# Side-chain chemistry at a nanobody interface with a plant acylphosphatase

A surface that mixes exposed rings with charged side chains poses two problems at once: a binder has to shield the nonpolar groups from water while leaving the charges solvated or supplied with hydrogen bonds. The site considered here, on an acylphosphatase from a flowering plant (Magnoliopsida), is such a surface. Its loops present phenylalanine, valine and proline, and the adjoining helices carry a tryptophan among acidic and basic residues. All structures and effects on binding described here are computed, and none has been measured.

Target sequence: MFPSTSAAAPRLALTPRSVAAARRAMASGTTTPPPPSPPNPKAVRVVVKGRVQGVFFRDWTVETARALGLAGWVRNRRDGTVEALLSGEPSKVDEMVSRRLPVGPPAAAVTAVLPSPADPVDPAEGFSRKPTA

Starting nanobody (VHH) sequence: EVQLVESGGGLVQPGGSLTLSCAASGFTFDYYFNAWYRQAPGKKRELVAARLSRGSTYYMDSVKGRFTISRDNAKNSVYLQMNSLRAEDTAVYYCARQDIPADPGIPLKYSWGQGTLVTVSS

Modelled complex:
Amino acid sequence: MFPSTSAAAPRLALTPRSVAAARRAMASGTTTPPPPSPPNPKAVRVVVKGRVQGVFFRDWTVETARALGLAGWVRNRRDGTVEALLSGEPSKVDEMVSRRLPVGPPAAAVTAVLPSPADPVDPAEGFSRKPTA
Amino acid sequence: EVQLVESGGGLVQPGGSLTLSCAASGFTFDYYFNAWYRQAPGKKRELVAARLSRGSTYYMDSVKGRFTISRDNAKNSVYLQMNSLRAEDTAVYYCARQDIPADPGIPLKYSWGQGTLVTVSS
């Protein structure tokens, strides 16, 4: 009973979340302990409408998402909108959707931010631009 | 708190060149962008060029290949090199900086210069 408890076996090995957090810290090159991955990370796919293309919106989104520690991507759509996947801690995803994206870079004029649920991505993937779709 | 001072505007003939400068006072943050905007009479302010803290650059289509944004870290300054100037480039040019805070709830902060006039005329 003592050596065979299910708690002992998982406790003797790193959980998948602990391994992911350690890898993220090593990739970043920081000396601080890695934050644990959130138990229920949030992910949303957003469509941003308005005057949002040709105004540096994608690169601004990358910089802003990285400052918040979000993973995902951003791209232009051929219909004139900007689409993004935002994944990470729920409070950071909510900040991006509710306060940052509606403002955008100074030349943008955002008229709508339309989120829908999405599957979280590995935080180690970071945040990047994707080709226009 | 960050103050931006532009210089380098003036009168220049078509095909000529100017270098605009934007000197910043204050500390550099990890995430920010520097930009040049312009506004011609009767038109909306438009983004001309931008540079992120991590080196990515943007240019509006009509200035690509003619304008170059750059930074001198030692002088804490951002530049816009403008070559092959055209009458359509006549405008007041504004330097801008947006700091991008990591902390949720801290608003995006914009700093603007007062502008420098560029006139391209024979």

Residues are numbered sequentially along each chain, without an antibody numbering scheme. Each variant is compared with the parent sequence, meaning the best design up to that point.

## CDR2 and the flanking loops

Y58H, in CDR2, leaves predicted binding essentially unchanged. The binder's Tyr58 lies against target Phe56 and forms a hydrogen bond with the backbone of target Gly54. Histidine keeps the ring contact and gives up the bond, which suggests that this bond contributes little. The starting design remains the parent sequence.

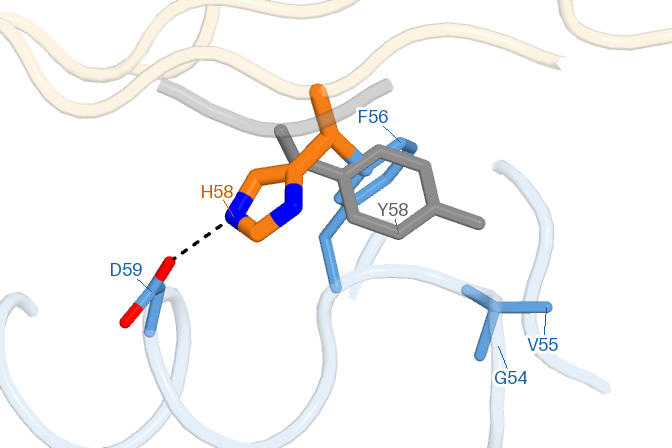
Y58H beside target Gly54, Val55, Phe56 and Asp59, with the old side chain in gray, the new one in orange and target residues in blue. In every panel, a dashed line is a polar contact in that particular model; the text counts only contacts that most of the models share.

Combining Y32Q, P101D and P104K produces a large predicted loss. In the parent sequence, Tyr32 grazes target Glu63, the Pro101 backbone bonds to target Arg100, and Pro104 rests on target Lys92 and Glu95. The variant cannot be placed reliably, so its contacts are unknown. Removing both prolines may loosen CDR3, although their effect cannot be separated from that of Y32Q.

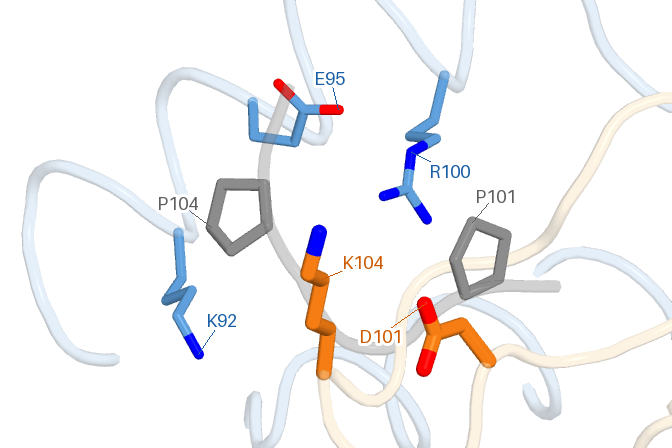
P104K and P101D, superimposed on the parent pose, with target Lys92, Glu95 and Arg100.

A predicted loss follows from L52M, R54S and G105V. The binder's Leu52 originally sits against target Phe56, Asp59 and Glu63, whereas its Arg54 only brushes Glu63 and its Gly105 skirts target Glu95 and Arg99. No dependable pose emerges for the variant. A more flexible side chain at 52 or a more restricted backbone at 105 could each be responsible.

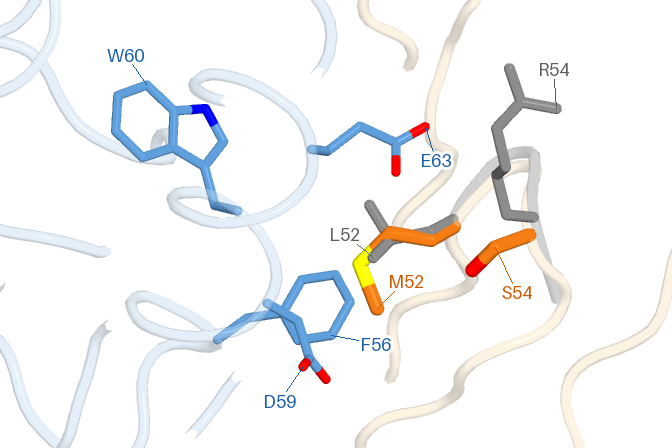
L52M and R54S, overlaid on the parent pose, near target Phe56, Asp59, Trp60 and Glu63.

Y58F is predicted to be neutral. Deleting the hydroxyl removes the bond to the target Gly54 backbone while the ring stays on target Phe56, and the binder's Tyr37 also leaves target Ala107. As with histidine, the ring appears sufficient at this position.

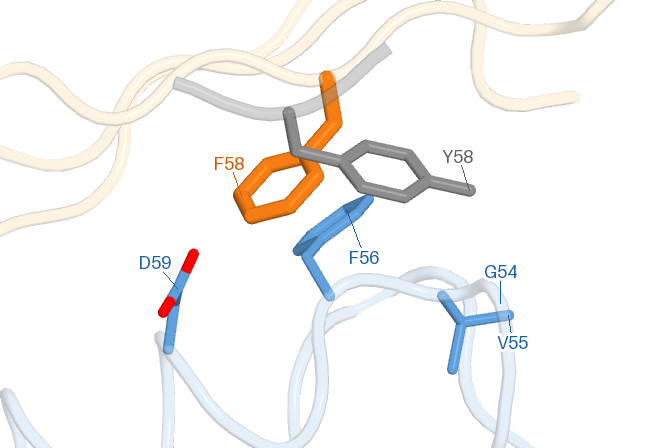
Y58F with target Gly54, Val55, Phe56 and Asp59.

The variant carrying L52F, Y58H and Y110L shows no appreciable predicted change. Phe52 adds target Trp60 to the contacts that leucine makes, and His58 again keeps only target Phe56. Leu110 retains target Pro106 but lacks the tyrosine's contact with target Val103 and its bond to the target Gly104 backbone. The binder's Ile100 also leaves target Glu63. These changes may offset one another, or each may matter little.

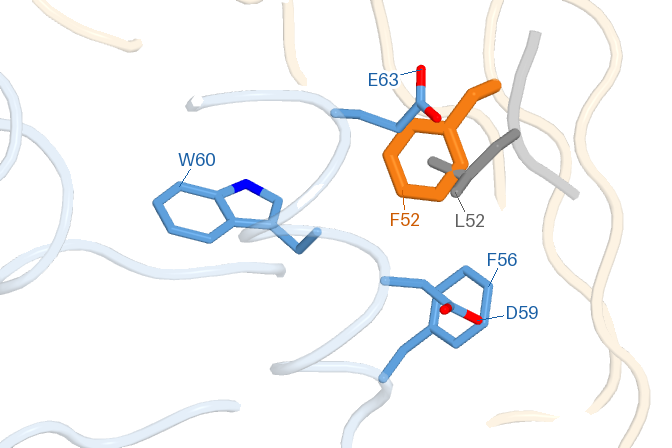
L52F among target Phe56, Asp59, Trp60 and Glu63.

## The nonpolar patch around target Phe56 and Pro106

Together, Y32T, A50G and G105I give a predicted loss. Of the binder residues replaced, only Ala50 makes a substantial contact, placing its methyl group on target Phe56. Glycine removes that group and adds backbone freedom, which is a plausible cost. However, the variant's pose is uncertain, and the other substitutions may contribute.

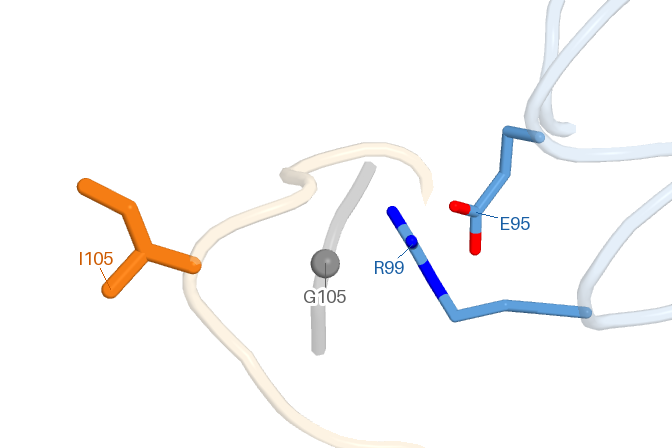
G105I, superimposed on the parent pose, near target Glu95 and Arg99.

F29Y, Y32G and A50F yield a predicted gain, and all three enter the parent sequence. Phe50 spans target Phe56 and Pro106, where alanine reaches only the former. The Gly32 backbone bonds to target Glu63, while position 29 has no persistent target contact before or after.

The pose shifts, bringing binder Leu47 onto target Pro106, binder Leu52 onto target Trp60 and the binder's Ser53 backbone into a bond with Glu63. In exchange, binder Phe33 leaves target Phe56, and binder Tyr37 leaves target Pro106 and Ala107. An aromatic ring suits the nonpolar faces of phenylalanine and proline, but no substitution here can be credited alone.

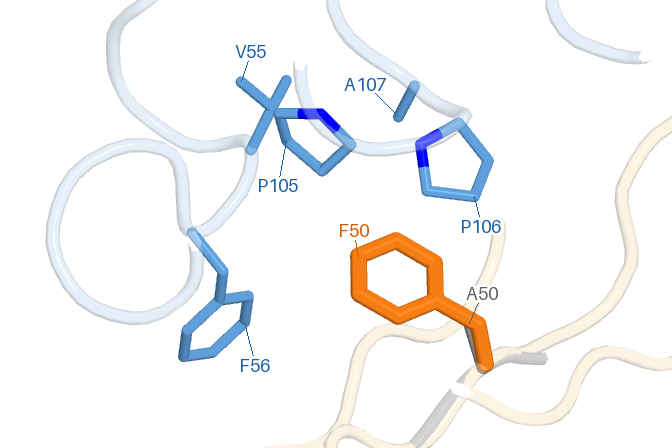
A50F with target Val55, Phe56, Pro105, Pro106 and Ala107, the previous binder overlaid on the new pose.

On its own, F33L in CDR1 brings a predicted gain and is carried forward. Both side chains touch target Pro106, so the difference seems to lie elsewhere. As the pose adjusts, binder Gln98 forms a hydrogen bond with target Trp60 and binder Leu108 settles against the same ring, while the bond from binder Gly32 to target Glu63 is lost. The smaller leucine may allow CDR3 to seat more closely on the tryptophan.

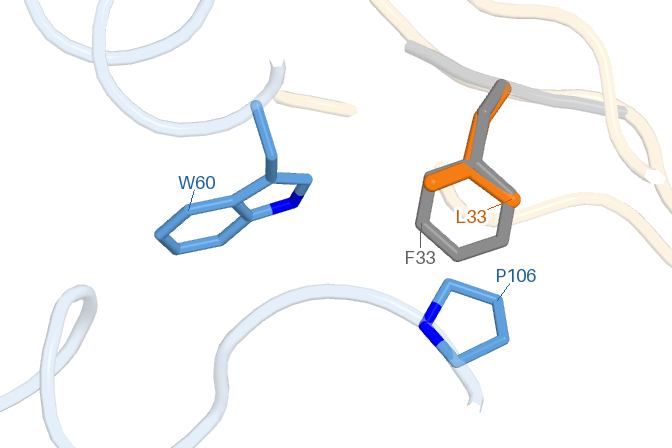
F33L with target Trp60 and Pro106, the previous binder overlaid on the new pose.

With Y31K, F50G and I106V, the predicted loss is large. The binder's Tyr31 lies along target Glu63, Arg66 and Ala67, whereas lysine scarcely reaches Glu63 despite its complementary charge. Gly50 loses target Pro106 and nearly all contact with target Phe56. Binder position 106 stays peripheral. In the shifted pose, binder Leu33 and Tyr37 move onto the nonpolar patch, but binder Leu47 leaves Pro106 and binder Leu52 leaves target Trp60. Removal of both aromatic rings is the likeliest cause.

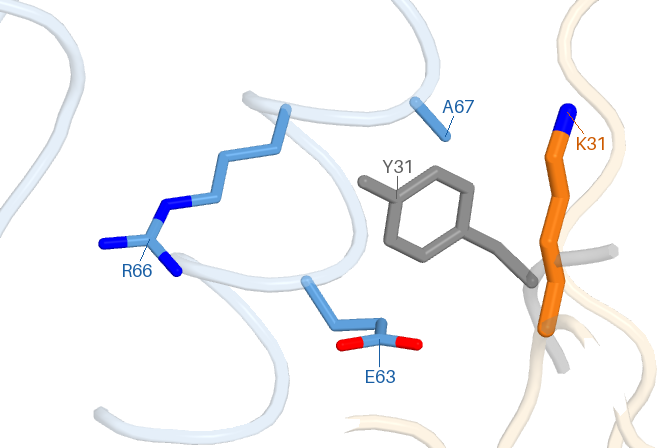
Y31K beside target Glu63, Arg66 and Ala67.

The combination of F50G, Y58H and L108N also incurs a large predicted loss. Gly50 again uncovers the patch, although His58 stays on target Phe56. Asn108 forms a hydrogen bond with target Arg100 in place of leucine's packing against target Trp60, Arg100 and Val103. The binder shifts, and its Ser53 and Arg54 backbones release target Glu63. The new polar contact apparently cannot repay the nonpolar burial surrendered at positions 50 and 108.

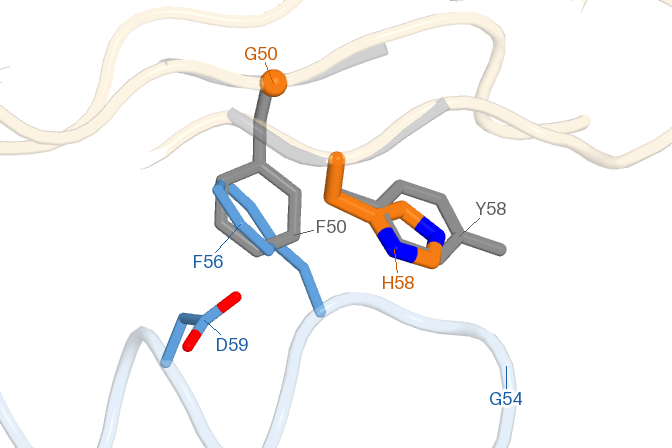
Y58H and F50G with target Gly54, Phe56 and Asp59, the previous binder overlaid on the new pose.

## The binder loops along the charged helices

L52I, P101S and A102T lead to a large predicted loss. Ile52 keeps leucine's partners, target Asp59, Trp60 and Glu63. In CDR3, however, Ser101 loses the backbone bond to target Arg100, and Thr102 loses the one to target Lys92. As the pose moves, binder Asp103 also releases Arg100 and binder Arg54 leaves Glu63. The pattern suggests that the binder's Pro101 and Ala102 help orient the backbone toward these basic residues.

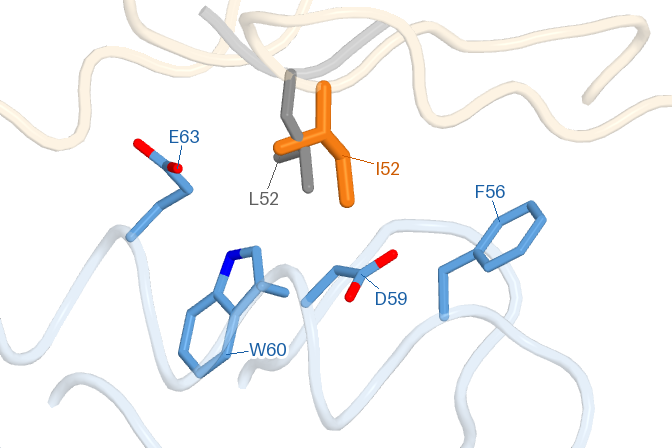
L52I among target Phe56, Asp59, Trp60 and Glu63.

The single substitution G55L in CDR2 results in a predicted loss. Glycine has no lasting target contact here, while leucine reaches target Asp59, Val62 and Glu63. Meanwhile, the neighbouring binder Arg54 loses both its packing and its backbone bond with Glu63. Leucine may distort a turn that favors glycine, or shield acidic groups from water without offering them a partner. Added contact is therefore not necessarily useful.

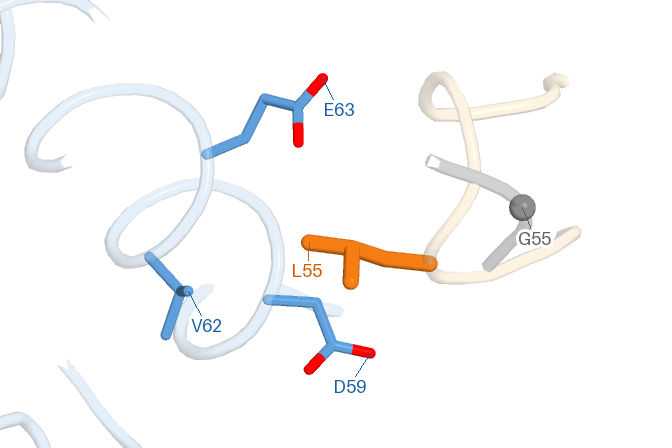
G55L beside target Asp59, Val62 and Glu63.

For P101I, G105D and I106L, all in CDR3, the outcome is a large predicted loss. Ile101 preserves the backbone bond to target Arg100, but Asp105 lacks glycine's backbone bond to target Glu95, and Leu106 loses an already marginal contact. The shifted pose separates binder Asp103 from Arg100 and binder Tyr31 from target Glu63 and Arg66. Repulsion between the new aspartate and Glu95 may contribute, as may loss of the proline's rigidity.

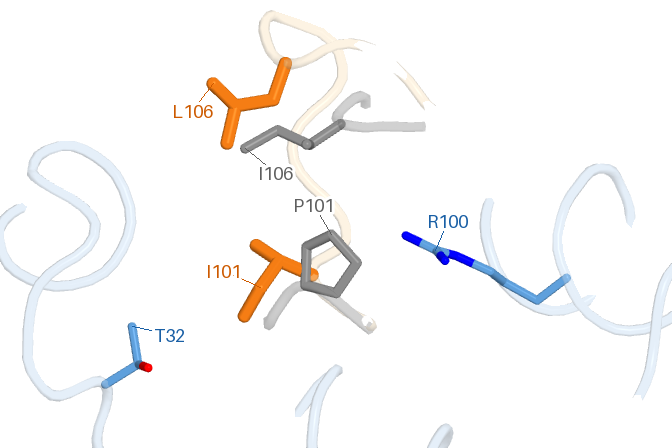
P101I and I106L with target Thr32 and Arg100, the previous binder overlaid on the new pose.

Introducing Y58H, A102G and G105S causes a large predicted loss. His58 remains on target Phe56, while binder positions 102 and 105 lose their backbone bonds to target Lys92 and Glu95, respectively. The binder shifts and finds other contacts, including a bond from its Pro101 backbone to target Arg99, but its Tyr31 comes away from target Glu63, Arg66 and Ala67. Small changes in CDR3 thus seem able to unseat CDR1.

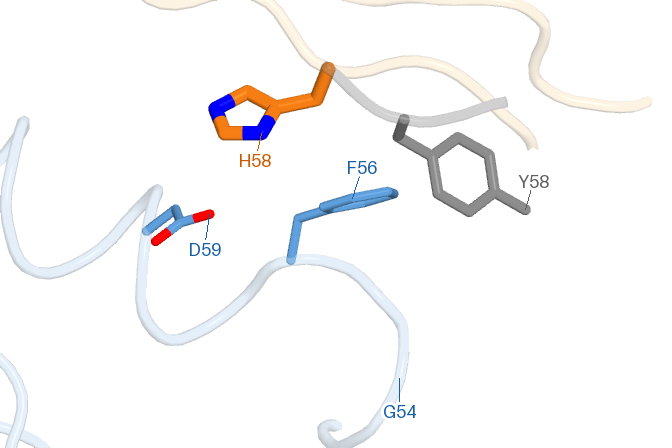
Y58H near target Gly54, Phe56 and Asp59.

D103Y makes no evident difference to predicted binding and is not retained. Either residue bonds to target Arg100 through its backbone, which may explain why such a change in size and charge is tolerated. The binder's Gly32 regains its bond to target Glu63 without a clear benefit.

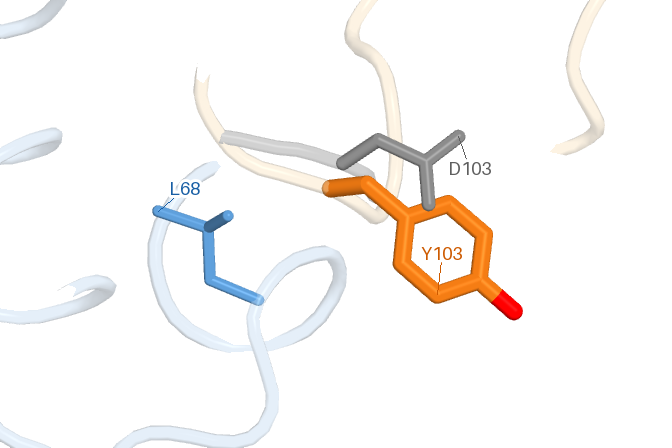
D103Y with target Leu68.

D30W, L52I and G105K deliver a predicted gain and join the parent sequence. Trp30 lightly touches target Glu63, where aspartate has no stable contact, and Ile52 keeps target Asp59, Trp60 and Glu63. Lys105 gives up the backbone bond to target Glu95 and only grazes target Arg99.

The pose shifts so that binder Leu33 and Ala35 meet Phe2, near the target's N terminus. The binder's Gly32 gains a backbone bond to Glu63 as its Ser53 and Arg54 lose theirs, and its Asp103 releases target Arg100. The substituted residues' own contacts do not explain the gain, although burial of Phe2 might.

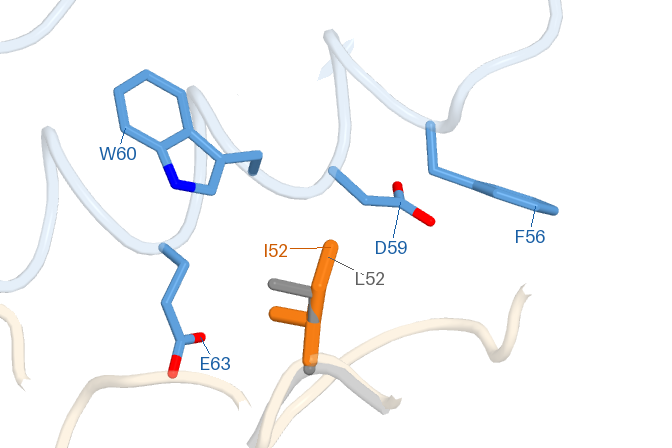
L52I with target Phe56, Asp59, Trp60 and Glu63, the previous binder overlaid on the new pose.

Y58H with A102G and K109Y gives a large predicted loss. In the parent sequence, Tyr58 lies on target Phe56 and Ala107, Ala102 just reaches target Ala67, Leu68 and Lys92, and Lys109 has no regular partner. The variant has no reliable pose from which to read a cause. Added flexibility at 102 is a candidate, though the earlier tolerance of His58 need not hold in this background.

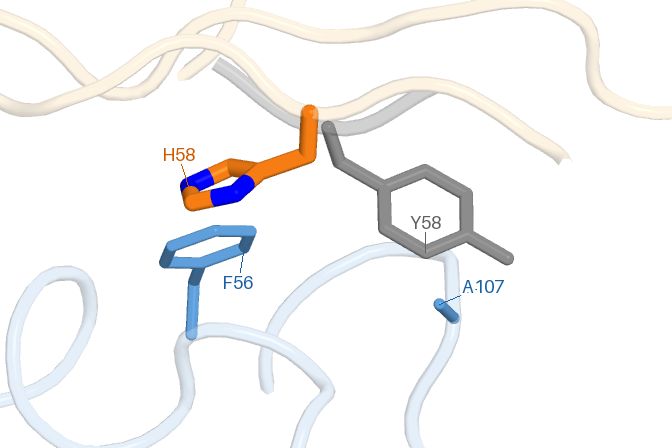
Y58H, superimposed on the parent pose, with target Phe56 and Ala107.

## The interface as a whole

The best design carries F29Y, D30W, Y32G, F33L, A50F, L52I and G105K. It shows a large predicted gain over the starting nanobody, and its interface is modelled with confidence.

Final sequence: EVQLVESGGGLVQPGGSLTLSCAASGFTYWYGLNAWYRQAPGKKRELVAFRISRGSTYYMDSVKGRFTISRDNAKNSVYLQMNSLRAEDTAVYYCARQDIPADPKIPLKYSWGQGTLVTVSS

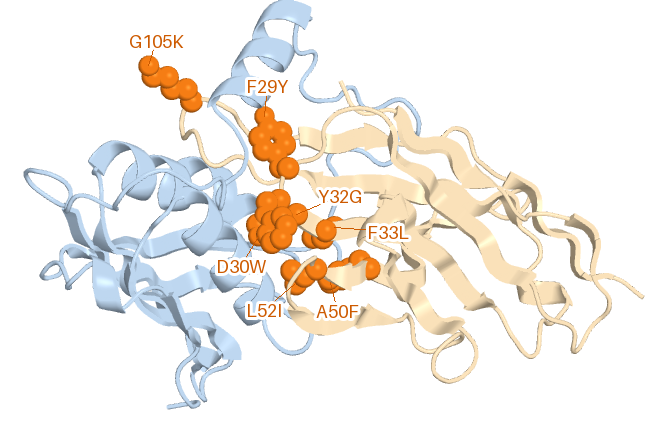
The whole final complex, with the target in pale blue, the binder in pale orange and side chains that differ from the start as orange spheres.

The predictions favor a fitted nonpolar centre. This means an aromatic ring at binder position 50 over target Phe56, Pro105 and Pro106, accompanied by leucine in preference to phenylalanine at 33, the only gain traced to a single substitution. A hydrophobic residue at 52 and the hydrogen-bonding Gln98 engage target Trp60, while Leu108 covers target Arg100 and Val103. The binder's Leu33, Ala35, Tyr37, Tyr110 and Trp112 help enclose target Phe2. At binder position 58, tyrosine, phenylalanine and histidine serve about equally in the starting background.

Along the helices, the favored binder keeps Tyr31 against target Glu63, Arg66 and Ala67. It also retains Pro101, Ala102 and Pro104 in a CDR3 that offers backbone hydrogen bonds to target Arg99 and Arg100. Binder position 103 tolerates tyrosine, and 105 accepts lysine in the combination examined.

The predictions argue against leucine at binder position 55. They also disfavor glycine at 50 or 102, lysine at 31, asparagine at 108 and replacement of the prolines at 101 and 104, although those cautions rest on variants with several substitutions at once.